Side-chain replacements in a minibinder against a bacterial glycosyltransferase family 28 N-terminal domain-containing protein

Target sequence: MRVLITAGGTGGHIYPALAIASYLRERHLANRILWIGGRRKLEMELLRSQGFDFKQIKASPFPRASWQKWIGFPFKLFLSFFQSFLILLQFRPTVVIGMGSFHSYPVVMLAFFFGIRSLVCEQNASFSLTNKFLLPYVSKIATPAFLKQIKTFLKG

Starting binder sequence: EKSEKLFSRLEKMLELGVKLVKEYVKEALKEGDVDPEEVMEIFYLSFVQALIMVMFYMMLVGDKKNGEKAIKLLKEHFKELYEIMKELMKKEEK

Backbone model:
């Protein structure tokens, strides 16, 4: 089983995602794990120190509060979709796990387009805008206590 | 066969996008606690997403017949969004 995990954009998403990745490795639930996201040097060094493969994409957050940013958004979104597509072709994941960051959007949408199962984790009591937009396209939404829900999803 | 499966998923993606817009419009009209700007942002995102996915499909499949089908699907998608917008505008007049 090849697992693609999307996390990044901010520093707050890396540790829950790392716990998930470590769990999958320790329990032998995944043969390969690839990360997509984070451009921070600290995140890259942490992932390398844990022996995880890592790829970066450029992702733009949804311009929710500033409609002036909508002018450039279609081009930025296309680039993120194209980069995500190339990664999907190279890695060929059997499942995608998203942590609700804006890096998740193009990857999960392409997962749906290619018929790849996806699960999105929501850390907050209310859904982020990204996760709201992804709801119709994901196979599963996981709430806190992610590890058990992820195990069940991967088994079934 | 692959192009037919991809088109079917494209079709479903656009269908779900319209459904998402409809649900947000209903919520905004019913309760008034959903930001109208958020509703308009979702219209915009649905439009842009549809355009990108159709362009991506046409890029991958690359033949004229499937491209024409995808453009027709995109036009139908935009027409559905327009009709939802018209319904919203009518109710806002009251």
């Amino acid at each position: 089983m090849r697992v693609l995990i999307t996390a990044g954009g901010t520093g707050g998403h890396i540790y829950p995602a790392l716990a998930i990745a470590s769990y999958l490795r320790e329990r032998h639930l995944a043969n390969r794990i690839l990360w997509i996201g984070g451009r921070r040097k600290l995140e890259m060094e942490l992932l390398r120190s844990q022996g995880f493969d890592f790829k970066q994409i450029k992702a733009s957050p949804f311009p929710r509060a500033s409609w002036q940013k909508w002018i450039g958004f279609p081009f930025k979104l296309f680039l993120s979709f194209f980069q995500s597509f190339l990664i999907l072709l190279q890695f060929r994941p059997t499942v995608v796990i998203g942590m609700g960051s804006f890096h998740s959007y193009p990857v999960v949408m392409l997962a749906f387009f290619f018929g790849i199962r996806s699960l999105v984790c929501e850390q907050n009591a209310s859904f982020s805008l990204t996760n709201k937009f992804l709801l119709p396209y994901v196979s599963k939404i996981a709430t806190p206590a992610f590890l058990k829900q992820i195990k069940t999803f991967l088994k079934g | 066969e692959k192009s037919e499966k991809l088109f079917s998923r494209l079709e479903k993606m656009l269908e779900l996008g319209v459904k998402l817009v409809k649900e947000y419009v209903k919520e905004a009209l019913k309760e008034g606690d959903v930001d109208p700007e958020e509703v308009m942002e979702i219209f915009y995102l649905s439009f842009v997403q549809a355009l990108i996915m159709v362009m991506f499909y046409m890029m991958l499949v690359g033949d004229k017949k499937n491209g024409e089908k995808a453009i027709k699907l995109l036009k139908e998608h935009f027409k559905e969004l327009y009709e939802i917008m018209k319904e919203l505008m009518k109710k806002e007049e009251k």

All structures and outcomes described here are model predictions, and none was measured in an experiment.

The first variant applied Leu6→Ser/Arg9→Phe/Ile52→Phe to the starting design, the initial lead, and made the predicted interaction with the target far weaker. The model could not place this binder reliably, so only the old contacts were informative. In the binder's first helix, Leu6 and Arg9 had rested against target Phe113 and Phe114, with Arg9 also reaching Gly115. In the second helix, Ile52 had fitted among target Leu77, Phe78 and Phe81. Serine may have left a greasy surface uncovered, or a new ring may have been too bulky, but the effects could not be separated.

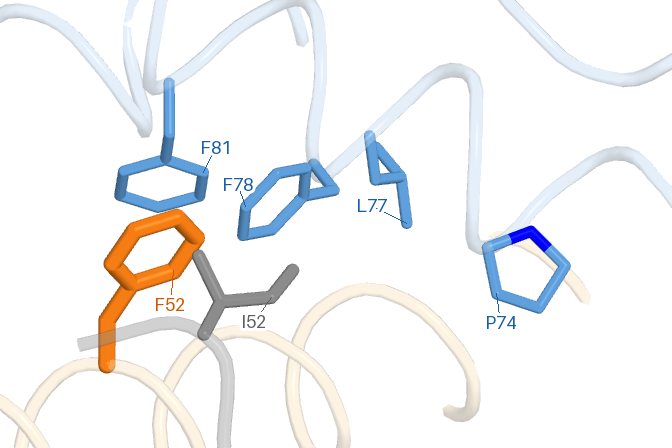
Binder Ile52→Phe beside target Pro74, Leu77, Phe78 and Phe81, with the old side chain in gray, the new one in orange and the target's residues in blue. Throughout, dashed lines are the polar contacts of just the one model drawn; the description keeps to bonds found in a majority of the models.

Carrying Leu20→Met/Glu38→Met, the binder was predicted to bind about as well as the current lead, which stayed in place. Met20, in the first helix, covered target Phe133 and Pro136 just as leucine had. Glu38, early in the second helix, had formed a salt bridge with target Lys132, whereas methionine only grazed Arg64 and Leu129. This suggested that one flexible hydrophobe could stand in for another at position 20 and that the salt bridge contributed little.

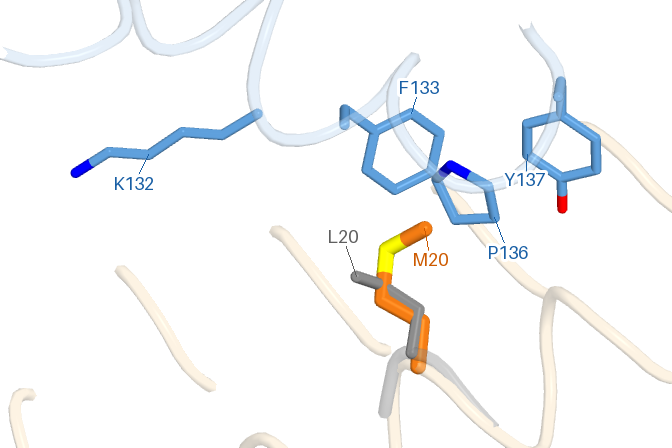
Binder Leu20→Met beside target Lys132, Phe133, Pro136 and Tyr137.

When Leu10→Tyr/Leu16→Phe/Gln49→Met/Leu60→Tyr was introduced into the current lead, predicted binding declined sharply, and the variant was dropped. No dependable bound structure emerged. In the lead, Leu10 had brushed target Phe113, Leu16 had lain on Phe112, Pro136 and Tyr137, and Leu60 had met Phe85, Phe113 and Phe114. Gln49 had hydrogen-bonded to target Tyr105 and Tyr137, which methionine could not do in the same way. Exchanging three leucines for aromatic rings may have crowded the interface, though no single replacement could be blamed.

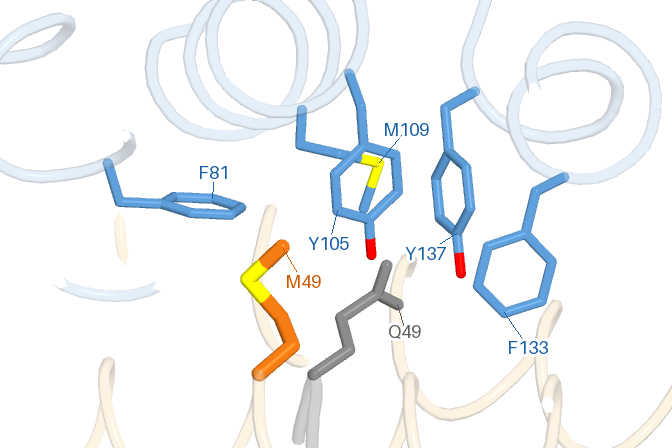
Binder Gln49→Met, overlaid on the earlier design's pose, with target Phe81, Tyr105, Met109, Phe133 and Tyr137.

Met13→His/Val48→Ala likely left the binder neither tighter nor looser than the current lead, and was not kept. His13 retained methionine's packing against target Met109, Phe112 and Tyr137 and its backbone hydrogen bond to Tyr137. It lost Phe113 but added a hydrogen bond to the Met109 backbone. In the second helix, Val48 had sat on target Pro74, while the smaller alanine made only glancing contact with Leu77. The new polar bond may have offset the lost packing.

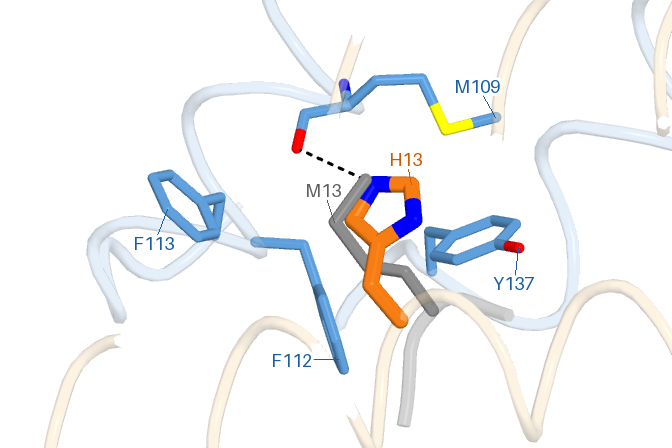
Binder Met13→His beside target Met109, Phe112, Phe113 and Tyr137.

Relative to the current lead, Leu6→Trp/Leu10→Val/Tyr24→Asp/Tyr44→Val made the modelled interaction weaker, and the lead stood. Trp6 kept leucine's contacts with target Phe113 and Phe114, Val10 settled more firmly on Phe113, and Asp24 turned a faint contact with Lys132 into a salt bridge. The clearest loss was in the second helix. Tyr44 had packed against target Trp70 and Pro74 and hydrogen-bonded to the Trp70 backbone, but valine kept only the Trp70 packing. Losing the tyrosine's reach and hydroxyl was a plausible cause, although three other replacements came with it.

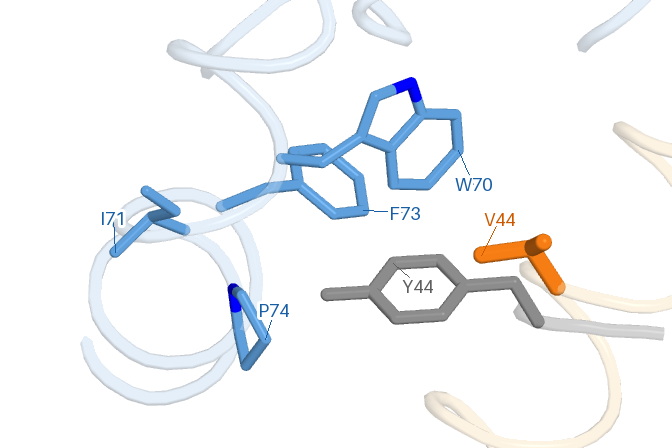
Binder Tyr44→Val beside target Trp70, Ile71, Phe73 and Pro74.

With Arg9→Gly/Leu45→Tyr, the binder was probably about as strong as the current lead, which was retained. Glycine gave up arginine's packing on target Phe113, Phe114 and Gly115 and hardly reached Phe112. In the second helix, Tyr45 kept leucine's contacts with target Phe62, Phe73 and Phe133 and extended to Leu77 and Tyr105. This aromatic hollow appeared to have room for a ring. A gain there may have balanced a loss at position 9, or both changes may have mattered little.

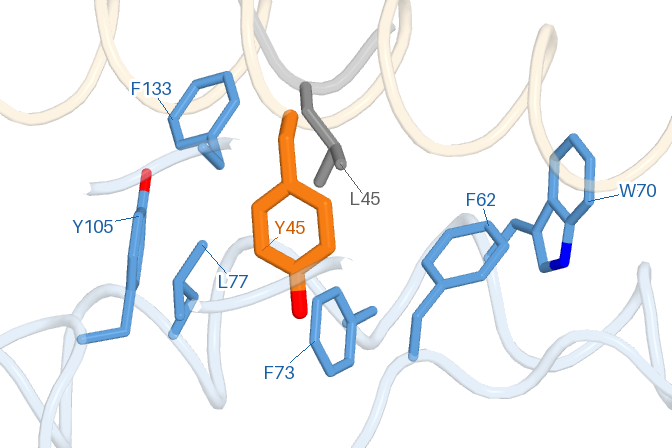
Binder Leu45→Tyr beside target Phe62, Trp70, Phe73, Leu77, Tyr105 and Phe133.

Once Arg9→Trp/Gly17→Met/Met53→Ala was introduced, predicted binding fell far below that of the current lead, and the variant was set aside. Its position on the target was uncertain. Gly17 had made a backbone hydrogen bond with target Tyr137, a close approach that a methionine side chain could have obstructed. Met53 had bridged target Phe81 and Phe113, a span beyond alanine's reach. Tryptophan also put a rigid ring where the flexible Arg9 had lain along target Phe113, Phe114 and Gly115. Any of these could have contributed.

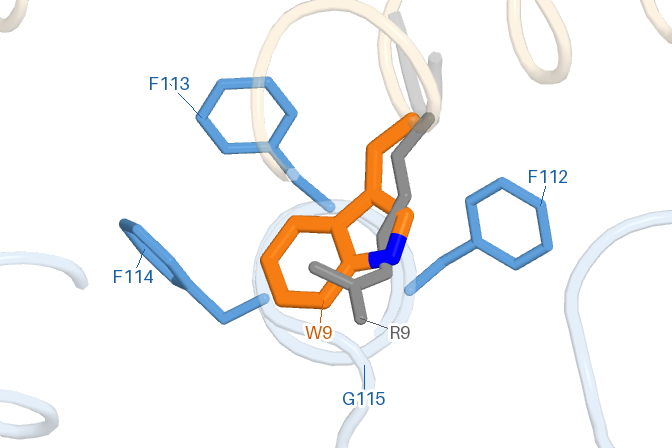
Binder Arg9→Trp, overlaid on the earlier design's pose, with target Phe112, Phe113, Phe114 and Gly115.

Leu16→Gln/Phe56→Tyr likely made the binder much looser than the current lead, and neither replacement was kept. Gln16 still met target Pro136 and Tyr137 but lost Phe112, and it brought a polar amide onto a nonpolar patch. Late in the second helix, Phe56 had packed against target Phe82, Phe85 and Leu110. Tyrosine instead lay against Phe78 and Phe81 and hydrogen-bonded to the Phe82 backbone. Both replacements put polar groups into greasy surroundings, and the new bond may not have repaid the cost of shedding their bound water.

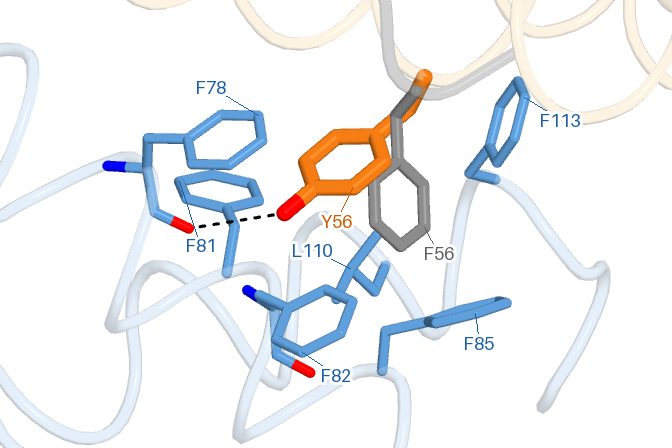
Binder Phe56→Tyr beside target Phe78, Phe81, Phe82, Phe85, Leu110 and Phe113.

Compared with the current lead, Glu41→Gly/Leu45→Tyr/Gln49→Val made the predicted interaction stronger, and all three second-helix replacements were carried forward. Glu41 had lain against target Arg64 and Trp70, whereas glycine scarcely met Trp70. Tyr45 kept target Phe62 and Phe73, left Phe133, and reached Leu77 and Tyr105. Val49 packed on Tyr105, giving up glutamine's hydrogen bonds to Tyr105 and Tyr137 and its contact with Met109. Since Tyr45 had brought no net gain alongside Gly9, its partners may have mattered here. A compact valine one turn away could have made room for the ring while removing a polar group from the interface.

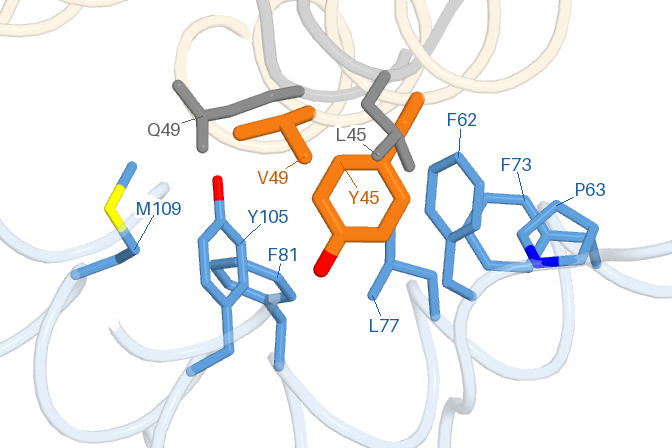
Binder Leu45→Tyr/Gln49→Val beside target Phe62, Pro63, Phe73, Leu77, Phe81, Tyr105 and Met109.

Carrying Glu1→Ser/Met55→Ile, the binder was probably stronger than the current lead, and it became the new lead. Position 1, at the binder's N-terminus, had no stable target contact before or after. Met55 in the second helix had packed on target Phe78, while isoleucine made no lasting contact. Binder Arg9 shifted from target Phe112 toward Phe114, and Leu16 lost Phe112. These contacts did not explain the improvement.

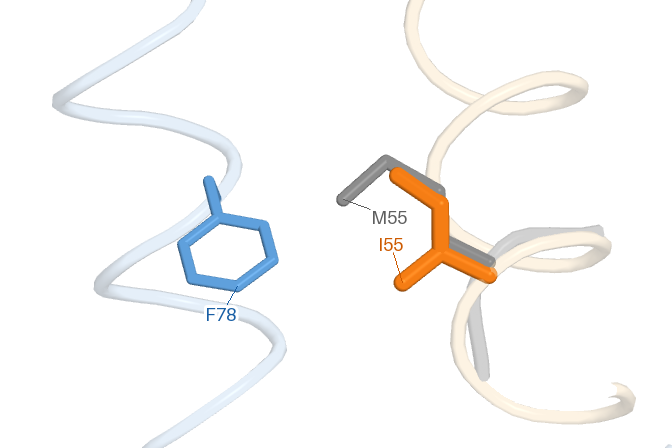
Binder Met55→Ile beside target Phe78.

When Leu10→Tyr/Tyr45→His/Phe56→Trp/Met59→Phe was introduced into the current lead, modelled binding declined steeply, and the variant was discarded. Tyr10 only skimmed target Phe113, as leucine had, and Phe59 lost methionine's light contact with target Phe82. His45 hydrogen-bonded to target Tyr105 and packed against it and Phe133, but withdrew from Phe62, Phe73 and Leu77. Trp56 kept target Phe82 and Phe85 while losing Phe78, Phe81 and Leu110. The thinner packing at both 45 and 56 offered a likely explanation, with histidine perhaps too small and polar and tryptophan the wrong shape.

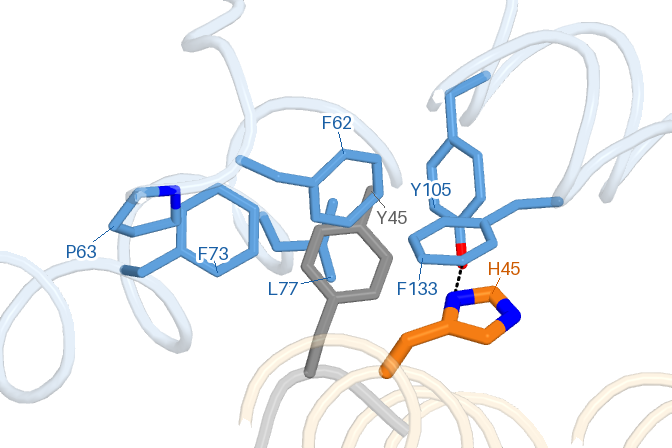
Binder Tyr45→His beside target Phe62, Pro63, Phe73, Leu77, Tyr105 and Phe133.

Leu16→Val/Tyr45→Trp/Ile52→Val was expected to make the binder neither tighter nor looser, so the current lead remained. Val16 preserved the contacts with target Pro136 and Tyr137. Trp45 kept target Phe62, Phe73 and Tyr105 and traded Leu77 for Phe133, while Val52 held Phe78 and Phe81 but no longer reached Leu77. All three sites stayed hydrophobic, which may be why the changes in size were tolerated.

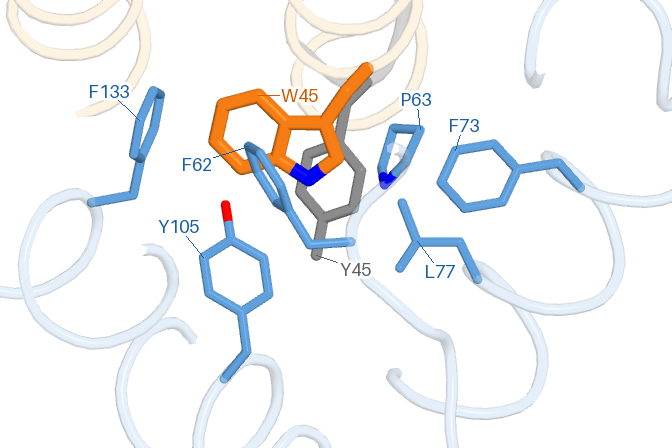
Binder Tyr45→Trp beside target Phe62, Pro63, Phe73, Leu77, Tyr105 and Phe133.

Relative to the current lead, Leu16→Phe/Glu38→Ser left the predicted interaction about as strong, and it was not adopted. Phe16 added target Phe112 to leucine's contacts with Pro136 and Tyr137. Glu38, which in this lead formed a salt bridge with target Arg64, gave way to a serine with no persistent contact. The charge pair again seemed dispensable. The result also suggested that Phe16 alone had not caused the third variant's decline.

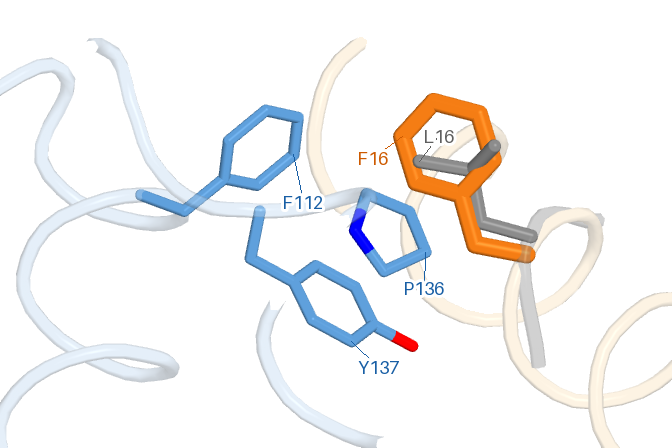
Binder Leu16→Phe beside target Phe112, Pro136 and Tyr137.

With Arg9→Asp/Glu37→Phe/Met40→Val, the binder was probably far weaker than the current lead, which was kept. The model found no trustworthy binding arrangement. Arg9 had packed along target Phe113, Phe114 and Gly115 and hydrogen-bonded to the Phe113 backbone. Near the start of the second helix, Glu37 had grazed target Ala65 and Trp70, and Met40 had rested on Trp70. Because glycine had been tolerated at position 9, losing arginine seemed an insufficient explanation. Aspartate may have been repelled by the carbonyls at the end of the target helix, or the other replacements may have disturbed the fit around Trp70.

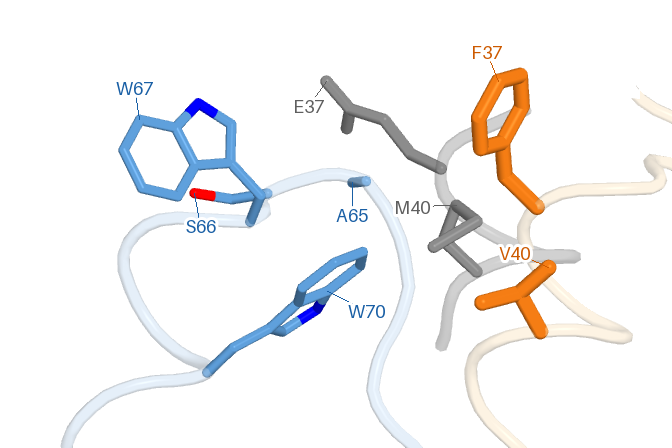
Binder Glu37→Phe/Met40→Val, overlaid on the earlier design's pose, with target Ala65, Ser66, Trp67 and Trp70.

When Tyr45→Phe/Tyr57→Phe/Tyr82→Asp/Leu88→Phe was introduced into the current lead, predicted binding improved, and all four replacements were kept. Phe45 retained target Phe62, Phe73, Leu77 and Tyr105 and added Pro63. Phe57 packed on target Phe113 as tyrosine had. Binder positions 82 and 88, in the third helix, made no regular target contact before or after. Elsewhere, binder Leu20 gained target Tyr137, and binder Tyr24 gained Phe133. Removing two hydroxyls may have suited the nonpolar surface, although the third-helix replacements could have helped indirectly.

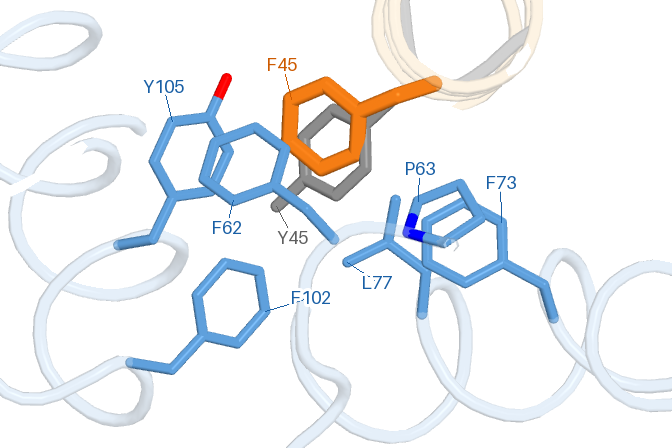
Binder Tyr45→Phe beside target Phe62, Pro63, Phe73, Leu77, Phe102 and Tyr105.

This last variant was the best overall, with a confidently modelled interface and far stronger predicted binding than the starting design. It differed from the start by Glu1→Ser/Glu41→Gly/Leu45→Phe/Gln49→Val/Met55→Ile/Tyr57→Phe/Tyr82→Asp/Leu88→Phe.

Final binder sequence: SKSEKLFSRLEKMLELGVKLVKEYVKEALKEGDVDPEEVMGIFYFSFVVALIMVIFFMMLVGDKKNGEKAIKLLKEHFKELDEIMKEFMKKEEK

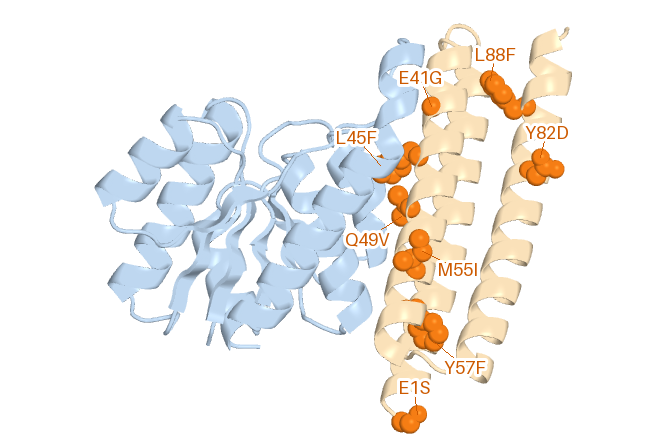
The whole final complex, with the target in pale blue, the binder in pale orange and the side chains that differ from the start as orange spheres.

The predictions favored two binder helices laying well-fitted hydrophobic side chains across the target's phenylalanine-rich face. In the second helix, they favored Tyr44 against target Trp70 and Pro74, and a nonpolar ring at 45 among Phe62, Phe73, Leu77 and Tyr105, with a compact valine beside it at 49. Further along, they favored isoleucine or valine at 52 against target Phe78 and Phe81, and phenylalanine at 56 against Phe81, Phe82 and Phe85. Binder Met53, Phe57 and Leu60 gathered around target Phe113, as did Leu6, Arg9 and Met13 from the first helix. That helix also covered target Pro136 and Tyr137 with hydrophobes at 16 and 20, where several shapes were tolerated, and approached Tyr137 closely at Gly17.

The predictions gave little reason to preserve the salt bridges of Glu38 or the hydrogen bonds of Gln49. They disfavored variants with added polarity at 16 or 56, histidine at 45, tryptophan at 56, valine at 44 or alanine at 53. The same held for aspartate at 9, methionine at 17 or 49, and aromatic rings at 6, 9, 10, 52 or 60. Each was tested only alongside other replacements, so these remained cautions about combinations rather than verdicts on single residues.